The target is a phage gp6-like head-tail connector protein from Sphingomonas: MIGATVTIVAPAKEPIDLEAVKRFLRIDGSAQDDDVSLLIQAARSDLERITGQRLLDQVVRVQADSFDDLDHLPVGPVKSIKAVTYGAPGAPTAIDPANLYLTGLGLERGIAAVPGYRLPRTVAGPILVDLNVGYGSDPSAVPANLRLVLFVLIRSRFDDRPVDVEPLLVNDRIY

The starting design is a minibinder of 65 residues: NLLDDPAIISILDQLQWVHDLAEIIIEDAAESGDIAQAEKDLRELNAAAERLRRALREQIRRRQQ

Co-folded model of the target and the binder:
């Protein structure tokens, strides 16, 4: 079983610029900047929760009960394995990430051992996996279809116009 | 009346907002000169619009059953 994904190192900024959103909403001046910033945060949080994706580069942690549970990671897009530890509290064992590799394609990733390296079948404590995830450090790295969903979620709240974004996200969900 | 269906209204609103976002992307490319970024973004938006058009056709089909 894999537990909930936890942010370890947050991105420095939001995946869309305040001024870009203000142009989309046709807002002049700065009087509404705090309100628009809250809409951006809410839309990002909603999209990341709905999809399992993390839009800007960050470090996240997942916890697993066994290495077999890592065949399907609940978060993406995964760029690299940053750290893996396992074993009893107070005396964890680190695995060199060079002994591991990412399996799968696109958003559907897992972790496996390289040939000749053996993973324990059972462990006396949690397995903690730190992952580098995200599309890049700037809003322009986020796929435009996901940026569209952010704008749609923001516009829906701003105009009080209900939307269903599921058609836009049909290929963008991670379990 | 199709315009009474909340699901159809939602899809049509999102299609309009694809158009609005495309205009911003084009304006930004005109200012920055970064045509490669704009071409990538517009290609991805066109794919999103096609998903919305497919959903629209399916929703219309369901109402006509």
């Amino acid at each position: 079983m894999i537990g909930a994904t936890v942010t370890i190192v947050a991105p420095a900024k939001e995946p869309i610029d305040l001024e870009a959103v203000k142009r989309f909403l046709r807002i002049d001046g700065s009087a509404q900047d705090d309100d628009v910033s809250l809409l951006i945060q809410a839309a990002r949080s909603d999209l990341e929760r709905i999809t399992g994706q993390r839009l800007l580069d960050q470090v996240v942690r997942v916890q697993a009960d066994s290495f077999d549970d890592l065949d399907h990671l609940p978060v993406g897009p995964v760029k690299s394995i940053k750290a893996v530890t396992y074993g009893a509290p107070g005396a964890p064992t680190a695995i060199d990430p060079a002994n591991l590799y990412l399996t799968g394609l696109g958003l559907e990733r897992g972790i496996a051992a390289v040939p000749g390296y053996r993973l324990p079948r059972t462990v006396a404590g949690p397995i903690l996996v730190d992952l580098n995830v995200g599309y890049g450090s700037d809003p322009s790295a986020v796929p435009a279809n996901l940026r569209l969903v952010l704008f749609v979620l923001i516009r829906s709240r701003f105009d009080d116009r209900p939307v269903d974004v599921e058609p836009l996200l049909v290929n963008d969900r991670i379990y | 009346n199709l315009l009474d269906d909340p699901a159809i209204i939602s899809i049509l609103d999102q299609l309009q907002w694809v158009h609005d976002l495309a205009e911003i992307i084009i304006e930004d490319a005109a200012e920055s000169g970064d045509i490669a970024q704009a071409e990538k973004d517009l290609r991805e938006l066109n794919a999103a619009a096609e998903r919305l058009r497919r959903a629209l056709r399916e929703q219309i089909r369901r109402r006509q059953q």

The site has a nonpolar centre, formed by target Phe24, Leu148, Phe151 and Val152, with Arg23, Arg147, Arg155 and Arg161 around it. The binder's first helix covers this centre with Trp17, Val18, Leu21 and Ile24, and offers acidic side chains to the nearby arginines. Its second helix runs from target Ala144 and Arg147 across to Pro167, Leu168 and Val170.

All structures and binding effects here are computed rather than measured, and they may be mistaken. Each step modifies the baseline, meaning the best design so far, beginning with the starting design.

## Step 1: positions 10, 17 and 48

The binder receives leucine in place of Ser10, valine in place of Trp17 and tryptophan in place of Ala48. Ser10 hydrogen-bonds to the backbone of target Asp164, Trp17 rests on Phe24, Val152, Arg155 and Val163, and Ala48 grazes Asn145, Leu148 and Leu168.

This mutant is predicted to bind far less avidly than the baseline. No reliable bound arrangement emerges. Removing the broad indole ring is a plausible cause, but the substitutions are not separated here.

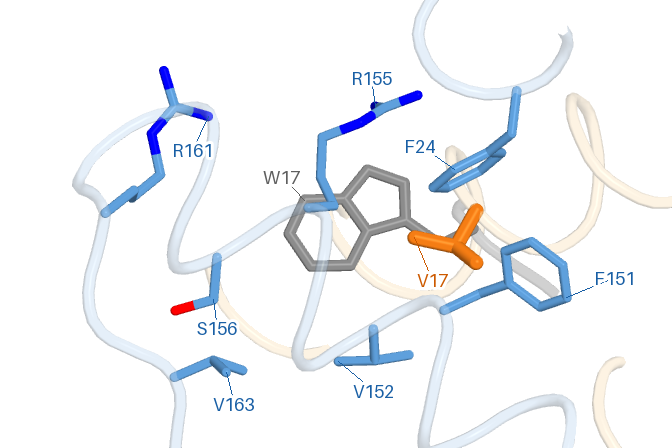
Valine (orange) in place of Trp17 (gray), with target residues in blue, including Phe24, Val152 and Arg155. Each close-up shows one of several predicted models, with close polar atoms joined by dashes; the text follows the consensus of the predictions, so the two can differ.

## Step 2: position 24

Methionine goes in place of Ile24, which lies against target Arg23 and Phe24. The predicted binding outlook is strongly negative. The binder cannot be placed with confidence, so there are no contacts to explain why methionine fares poorly in this sequence.

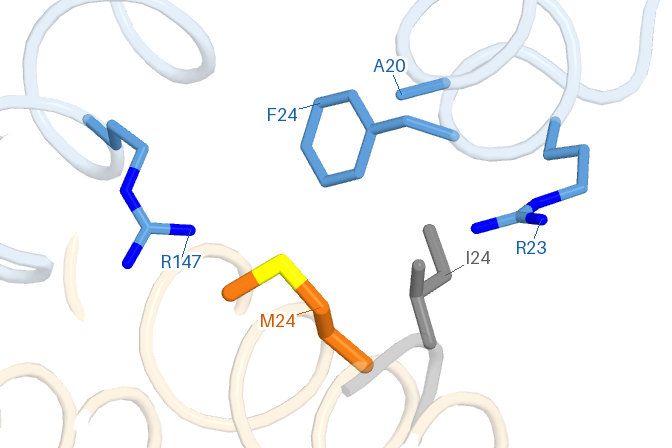
Methionine in place of Ile24, overlaid on the baseline pose near target Arg23 and Phe24.

## Step 3: positions 10, 24 and 51

This step puts threonine in place of Ser10 and valine in place of both Ile24 and Arg51. On the target, Ser10 meets the Asp164 backbone, Ile24 meets Arg23 and Phe24, and Arg51 meets Val170.

The combination yields a binder expected to grip much less firmly than the baseline. Thr10 only brushes target Arg161 and Val163, Val24 has no lasting contact, and Val51 settles on Pro167 and Leu168. Binder Asp20 also loses its salt bridge to Arg155, so the cost may be spread over several places.

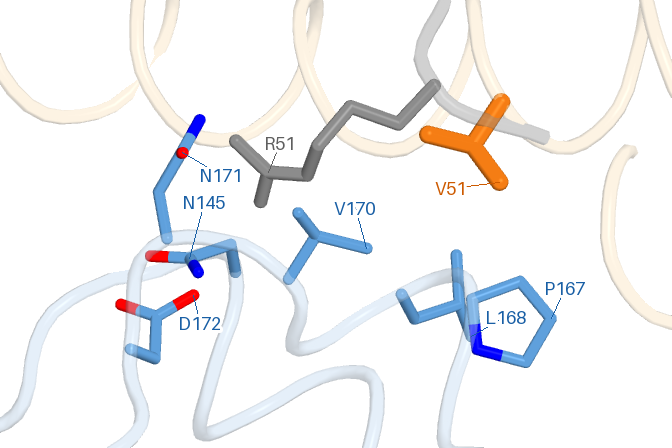
Valine in place of Arg51, with target Pro167, Leu168 and Val170.

## Step 4: position 51

Phenylalanine goes in place of Arg51, the neighbour of target Val170. Judged against the baseline, it confers diminished predicted binding. The ring only skims target Pro167 and Asn171, and binder Asp20 again parts from Arg155. A rigid ring may follow this loop less well than a long, flexible arginine.

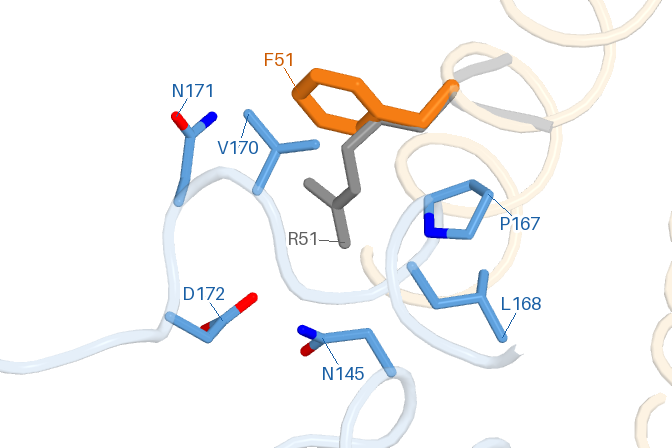
Phenylalanine in place of Arg51, with target Pro167, Val170 and Asn171.

## Step 5: positions 18, 41 and 52

The binder takes leucine in place of Val18, glutamate in place of Asp41 and serine in place of Leu52. Val18 touches target Leu148, Asp41 sits on Ala144 and pairs with Arg147, and Leu52 covers Leu168.

Introduce these and the prediction is a steep decline in binding. All three new side chains make only glancing contact, and binder Gln14 and Leu45 lose their packing against Val152 and Leu148. New contacts, including a salt bridge from binder Glu23 to target Arg26, apparently cannot offset the looser centre.

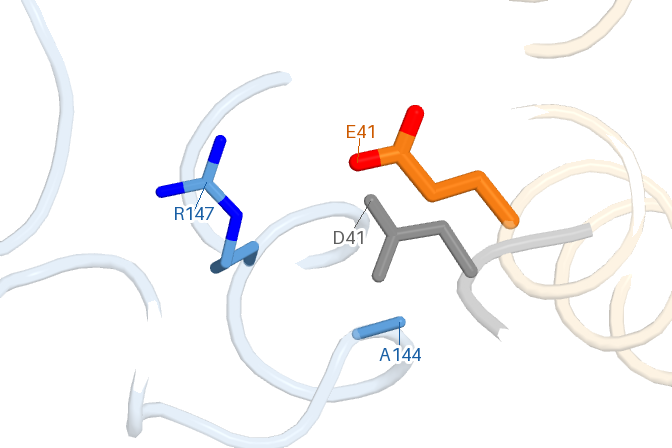
Glutamate in place of Asp41, with target Ala144 and Arg147.

## Step 6: position 10

Phenylalanine goes in place of Ser10, which hydrogen-bonds to the target's Asp164 backbone. The mutant is expected to bind much less avidly than the baseline. Its placement is uncertain; a bulky ring may not fit where serine approaches the loop so closely.

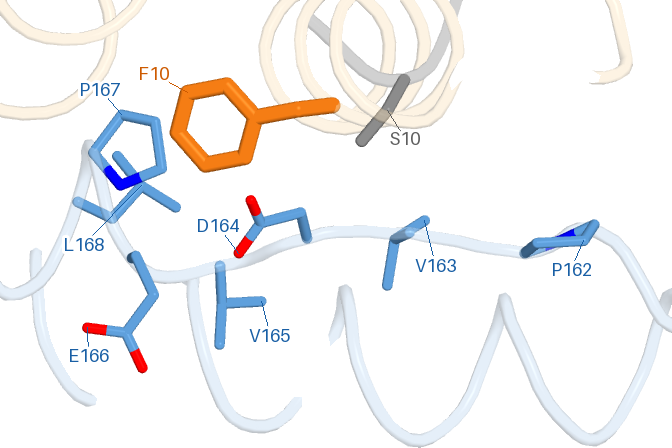
Phenylalanine in place of Ser10, overlaid on the baseline pose near target Val163 and Asp164.

## Step 7: position 17

Tyrosine goes in place of Trp17, whose ring contacts target Phe24, Val152, Arg155 and Val163. The computed binding outlook is positive, and this design becomes the baseline.

Tyr17 keeps all those partners except Val163, and binder Ala48 now meets target Asn145. However, the Ser10 hydrogen bond and the Asp20 salt bridge disappear. An aromatic ring seems to preserve the central packing, but the contacts do not clearly explain the gain.

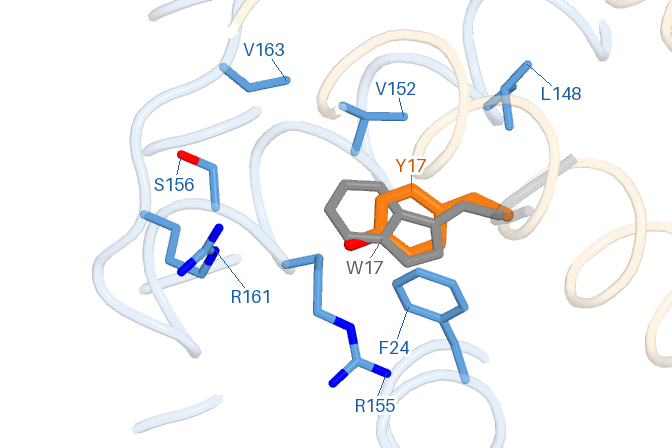
Tyrosine in place of Trp17, with target Phe24, Val152 and Arg155.

## Step 8: position 41

Histidine goes in place of Asp41, which touches target Ala144 and forms a salt bridge with Arg147. This yields a binder predicted to grip far less firmly than the baseline. No dependable complex results, plausibly because histidine offers the arginine no negative charge.

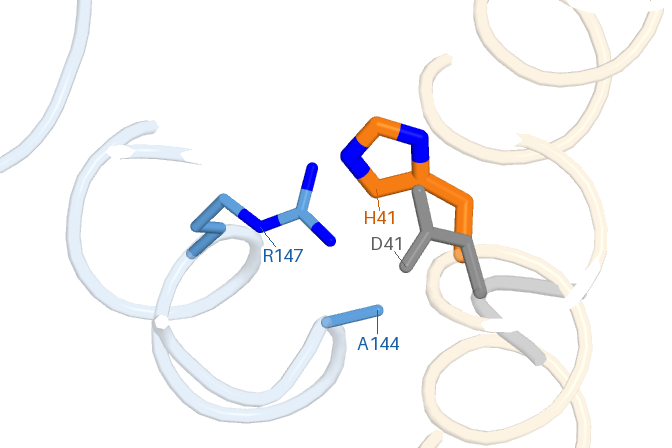
Histidine in place of Asp41, overlaid on the baseline pose near target Ala144 and Arg147.

## Step 9: position 48

Tryptophan goes in place of Ala48, which rests against target Asn145. Judged against the baseline, it confers greatly diminished binding in the model. The binder finds no convincing position, suggesting too little room for an indole. The same substitution may have contributed to the loss in step 1.

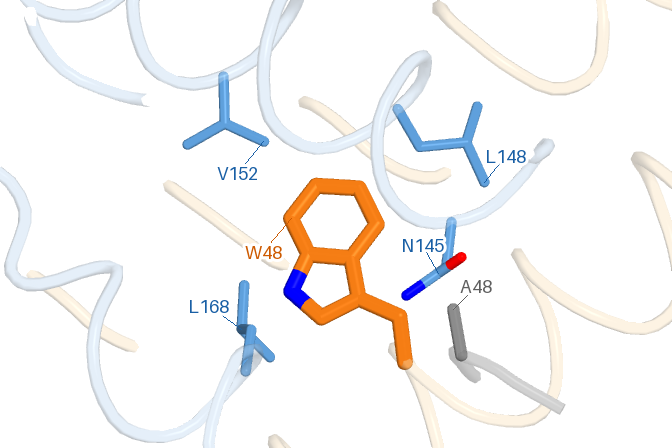
Tryptophan in place of Ala48, with target Asn145, Leu148 and Leu168.

## Step 10: position 51

Methionine goes in place of Arg51, which in this baseline only grazes the target around Pro167 and Val170. Introduce it and predicted binding falls sharply, with no trustworthy pose. Such light contacts do not explain so large a loss, although all three nonpolar replacements here remove a charge that may matter.

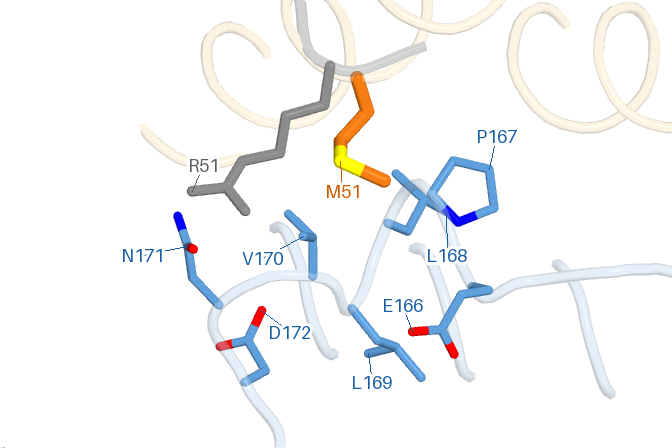
Methionine in place of Arg51, overlaid on the baseline pose near target Pro167, Val170 and Asp172.

## Step 11: position 17

Arginine goes in place of Tyr17, which lies on target Phe24, Val152 and Arg155. This mutant is predicted to bind far less avidly than the baseline. Its bound geometry is unresolved. A positive charge probably suits neither the nonpolar patch nor the adjacent target arginine.

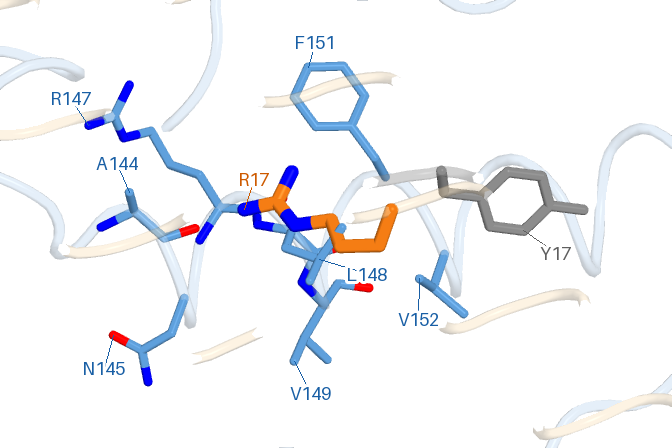
Arginine in place of Tyr17, overlaid on the baseline pose near target Leu148, Phe151 and Val152.

## Step 12: position 44

Tryptophan goes in place of Glu44, which lies along target Pro143 and Ala144 and hydrogen-bonds to the Ala144 backbone. The modelled binding outlook is strongly negative. No clear docking emerges; the ring may both crowd this spot and forfeit the hydrogen bond.

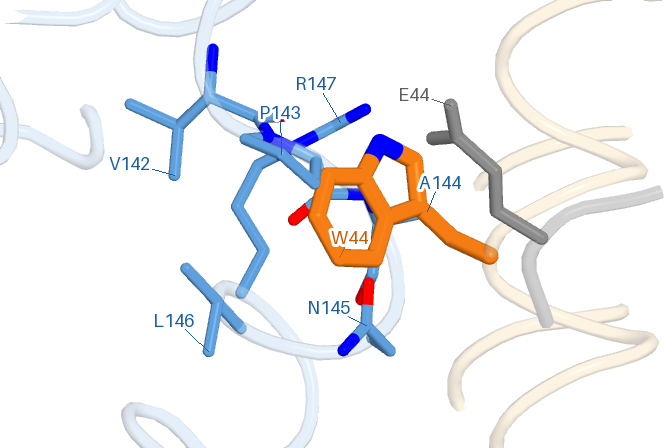
Tryptophan in place of Glu44, overlaid on the baseline pose near target Pro143, Ala144 and Asn145.

## Step 13: position 44

Aspartate goes in place of Glu44, the hydrogen-bond partner of target Ala144. This yields a binder expected to grip much less firmly than the baseline, again without a reliable pose. The charge is unchanged, so reach may be what counts, or aspartate's weaker tendency to form a helix.

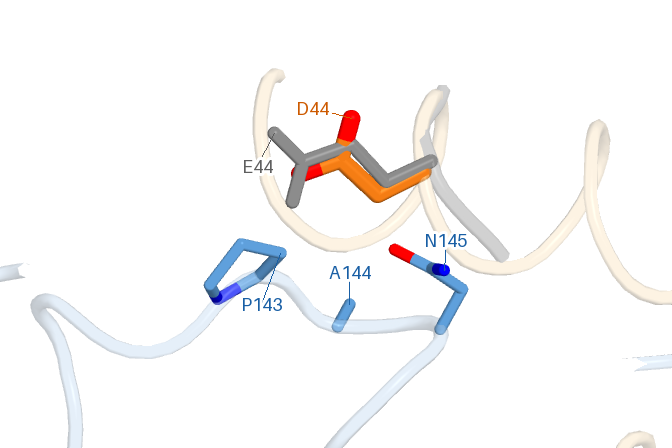
Aspartate in place of Glu44, overlaid on the baseline pose near target Pro143 and Ala144.

## Step 14: position 24

Phenylalanine goes in place of Ile24, which currently leans on target Arg23. Judged against the baseline, it confers weaker predicted binding.

The ring reaches target Arg23, Phe24 and Phe151, and binder Leu45 gains contact with Ala144. However, binder Glu27 loses its salt bridge to Arg23, and Ala48 leaves Asn145. Fitting the ring may cost more elsewhere than it earns locally.

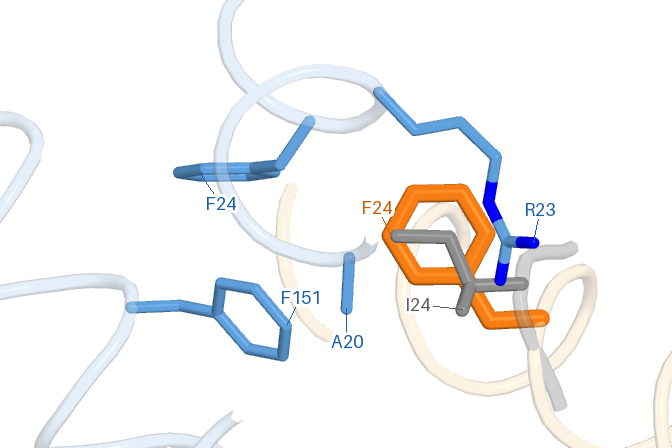
Phenylalanine in place of binder Ile24, with target Arg23, Phe24 and Phe151.

## Step 15: position 21

Aspartate goes in place of Leu21, which nestles among target Arg147, Leu148 and Phe151. Introduce it and the expected result is a large decline in binding. The complex is poorly defined. Burying a carboxylate against nonpolar side chains is probably costly, even with an arginine nearby.

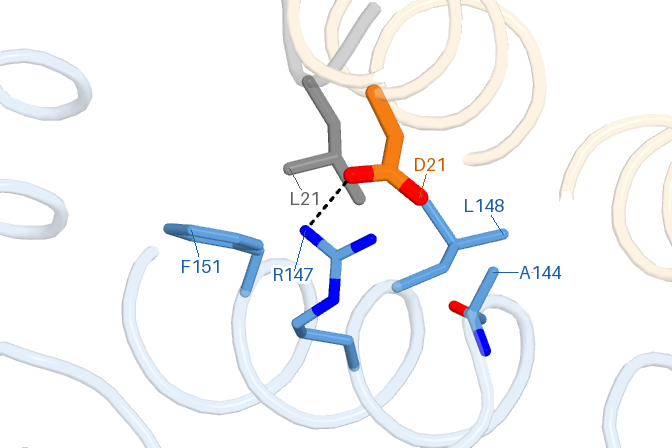
Aspartate in place of Leu21, with target Arg147, Leu148 and Phe151.

## Step 16: position 27

Proline goes in place of Glu27, the salt-bridge partner of target Arg23. The mutant is predicted to bind much less avidly than the baseline. It cannot be positioned reliably. Proline removes the charge and, lacking a backbone amide hydrogen, may also distort the first helix.

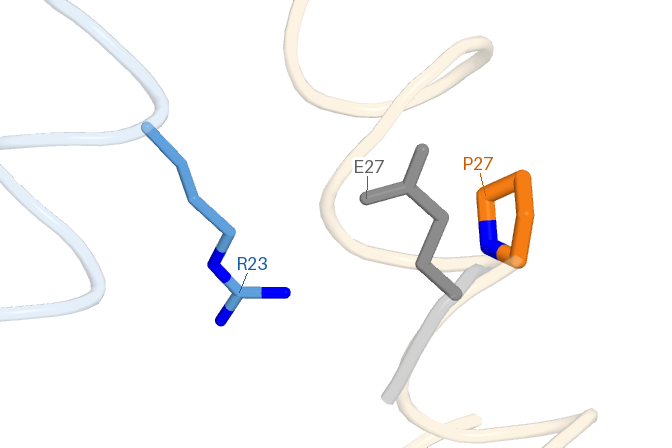
Proline in place of Glu27, overlaid on the baseline pose near target Arg23.

## Step 17: position 27

Aspartate goes in place of Glu27, which pairs with target Arg23. The computed binding outlook is strongly negative, and the pose is uncertain. As at position 44, charge alone seems insufficient: the shorter acid may fall short of its partner or weaken the helix.

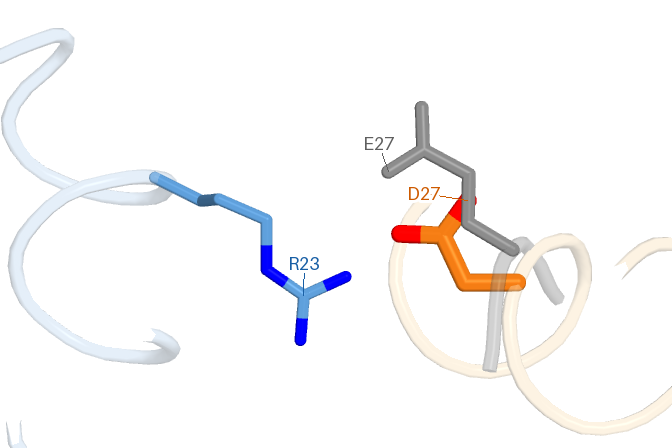
Aspartate in place of Glu27, overlaid on the baseline pose near target Arg23.

## Step 18: position 21

Tyrosine goes in place of Leu21, which contacts target Arg147, Leu148 and Phe151. This yields a binder predicted to grip more firmly than the baseline, and the substitution is carried forward.

Tyr21 keeps those contacts and adds a hydrogen bond to Arg147. A ring with a polar tip probably suits this boundary between nonpolar and charged surface. Elsewhere in the binder, the Ser10 hydrogen bond and Asp20 salt bridge return, and Leu45 meets target Ala144, while Ala48 loses Asn145.

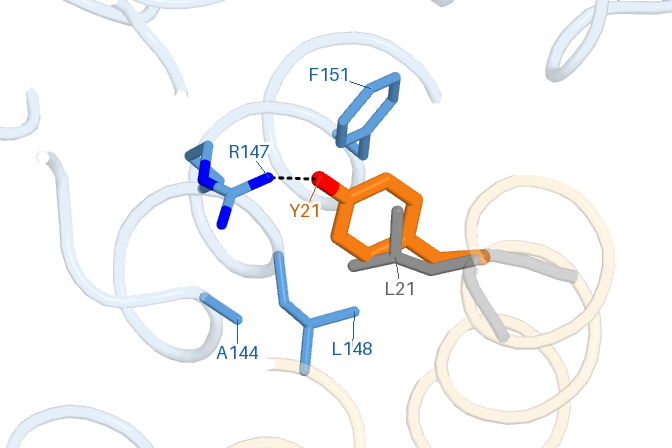
Tyrosine in place of Leu21, with target Arg147, Leu148 and Phe151.

## Step 19: positions 17, 18 and 24

The binder receives tryptophan in place of Tyr17, threonine in place of Val18 and methionine in place of Ile24. Tyr17 covers target Phe24, Val152 and Arg155, Val18 touches Leu148, and Ile24 meets Arg23 and Phe24.

Judged against the baseline, the set confers improved predicted binding, and all three are kept. The new residues retain those partners, while Trp17 adds target Ser156, Arg161 and Val163, and Met24 adds Ala20. Binder Gln37 loses its hydrogen bond to the Ser140 backbone.

Broader coverage may explain the gain, but no single substitution can take the credit. Met24 alone fared badly in step 2, and tyrosine outperformed tryptophan in step 7, so their value appears to depend on neighbours such as Tyr21 or Thr18.

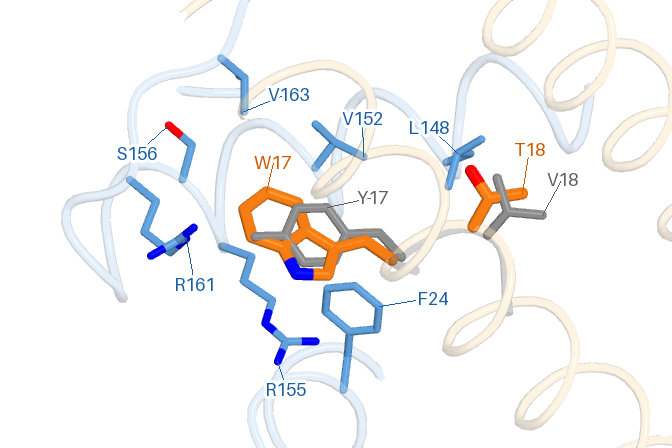
Tryptophan in place of Tyr17 and threonine in place of Val18, with target Phe24, Leu148, Val152 and Arg155.

## The resulting design

The best design overall comes from step 19: NLLDDPAIISILDQLQWTHDYAEMIIEDAAESGDIAQAEKDLRELNAAAERLRRALREQIRRRQQ

It differs from the start at Thr18, Tyr21 and Met24, all in the first helix. It is predicted to bind far better than the starting design, and its interface is modelled with confidence.

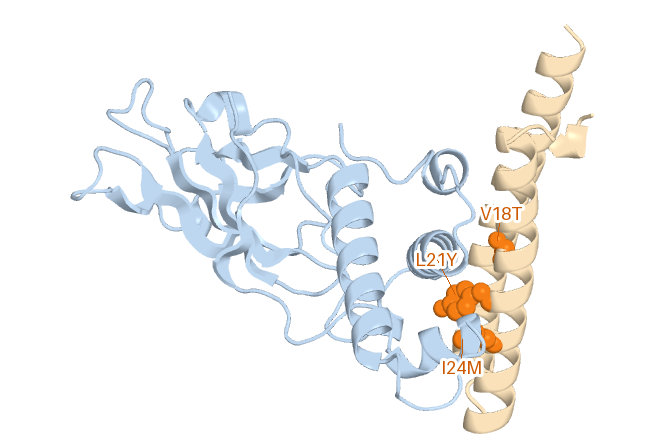
The whole final complex, with the target pale blue, the binder pale orange and the side chains that differ from the start as orange spheres.

## What this target wants

The predictions favor a first helix that covers the nonpolar centre with aromatic side chains: tryptophan or tyrosine at binder position 17, and tyrosine at 21, where it can also hydrogen-bond to target Arg147. Compact valine or threonine at 18 and isoleucine or methionine at 24 complete this face, though methionine succeeds only in combination with other substitutions.

Around the centre, they favor acids facing the target's arginines: binder Asp13 with Arg161, Asp20 with Arg155, Glu27 and Asp28 with Arg23, and Asp41 with Arg147. Binder Ser10, Gln14 and Glu44 hydrogen-bond to the target backbone. Along the second helix, Leu45 and Leu52 supply nonpolar packing, and arginine is preferred at 51.

The predictions argue against bulky rings at 10, 44 and 48, charged residues at 17 and 21, histidine at 41, proline at 27, and shortening Glu27 or Glu44 to aspartate. They also favor testing neighbouring substitutions together, since a residue that lowers predicted binding in one setting can belong to a better design in another.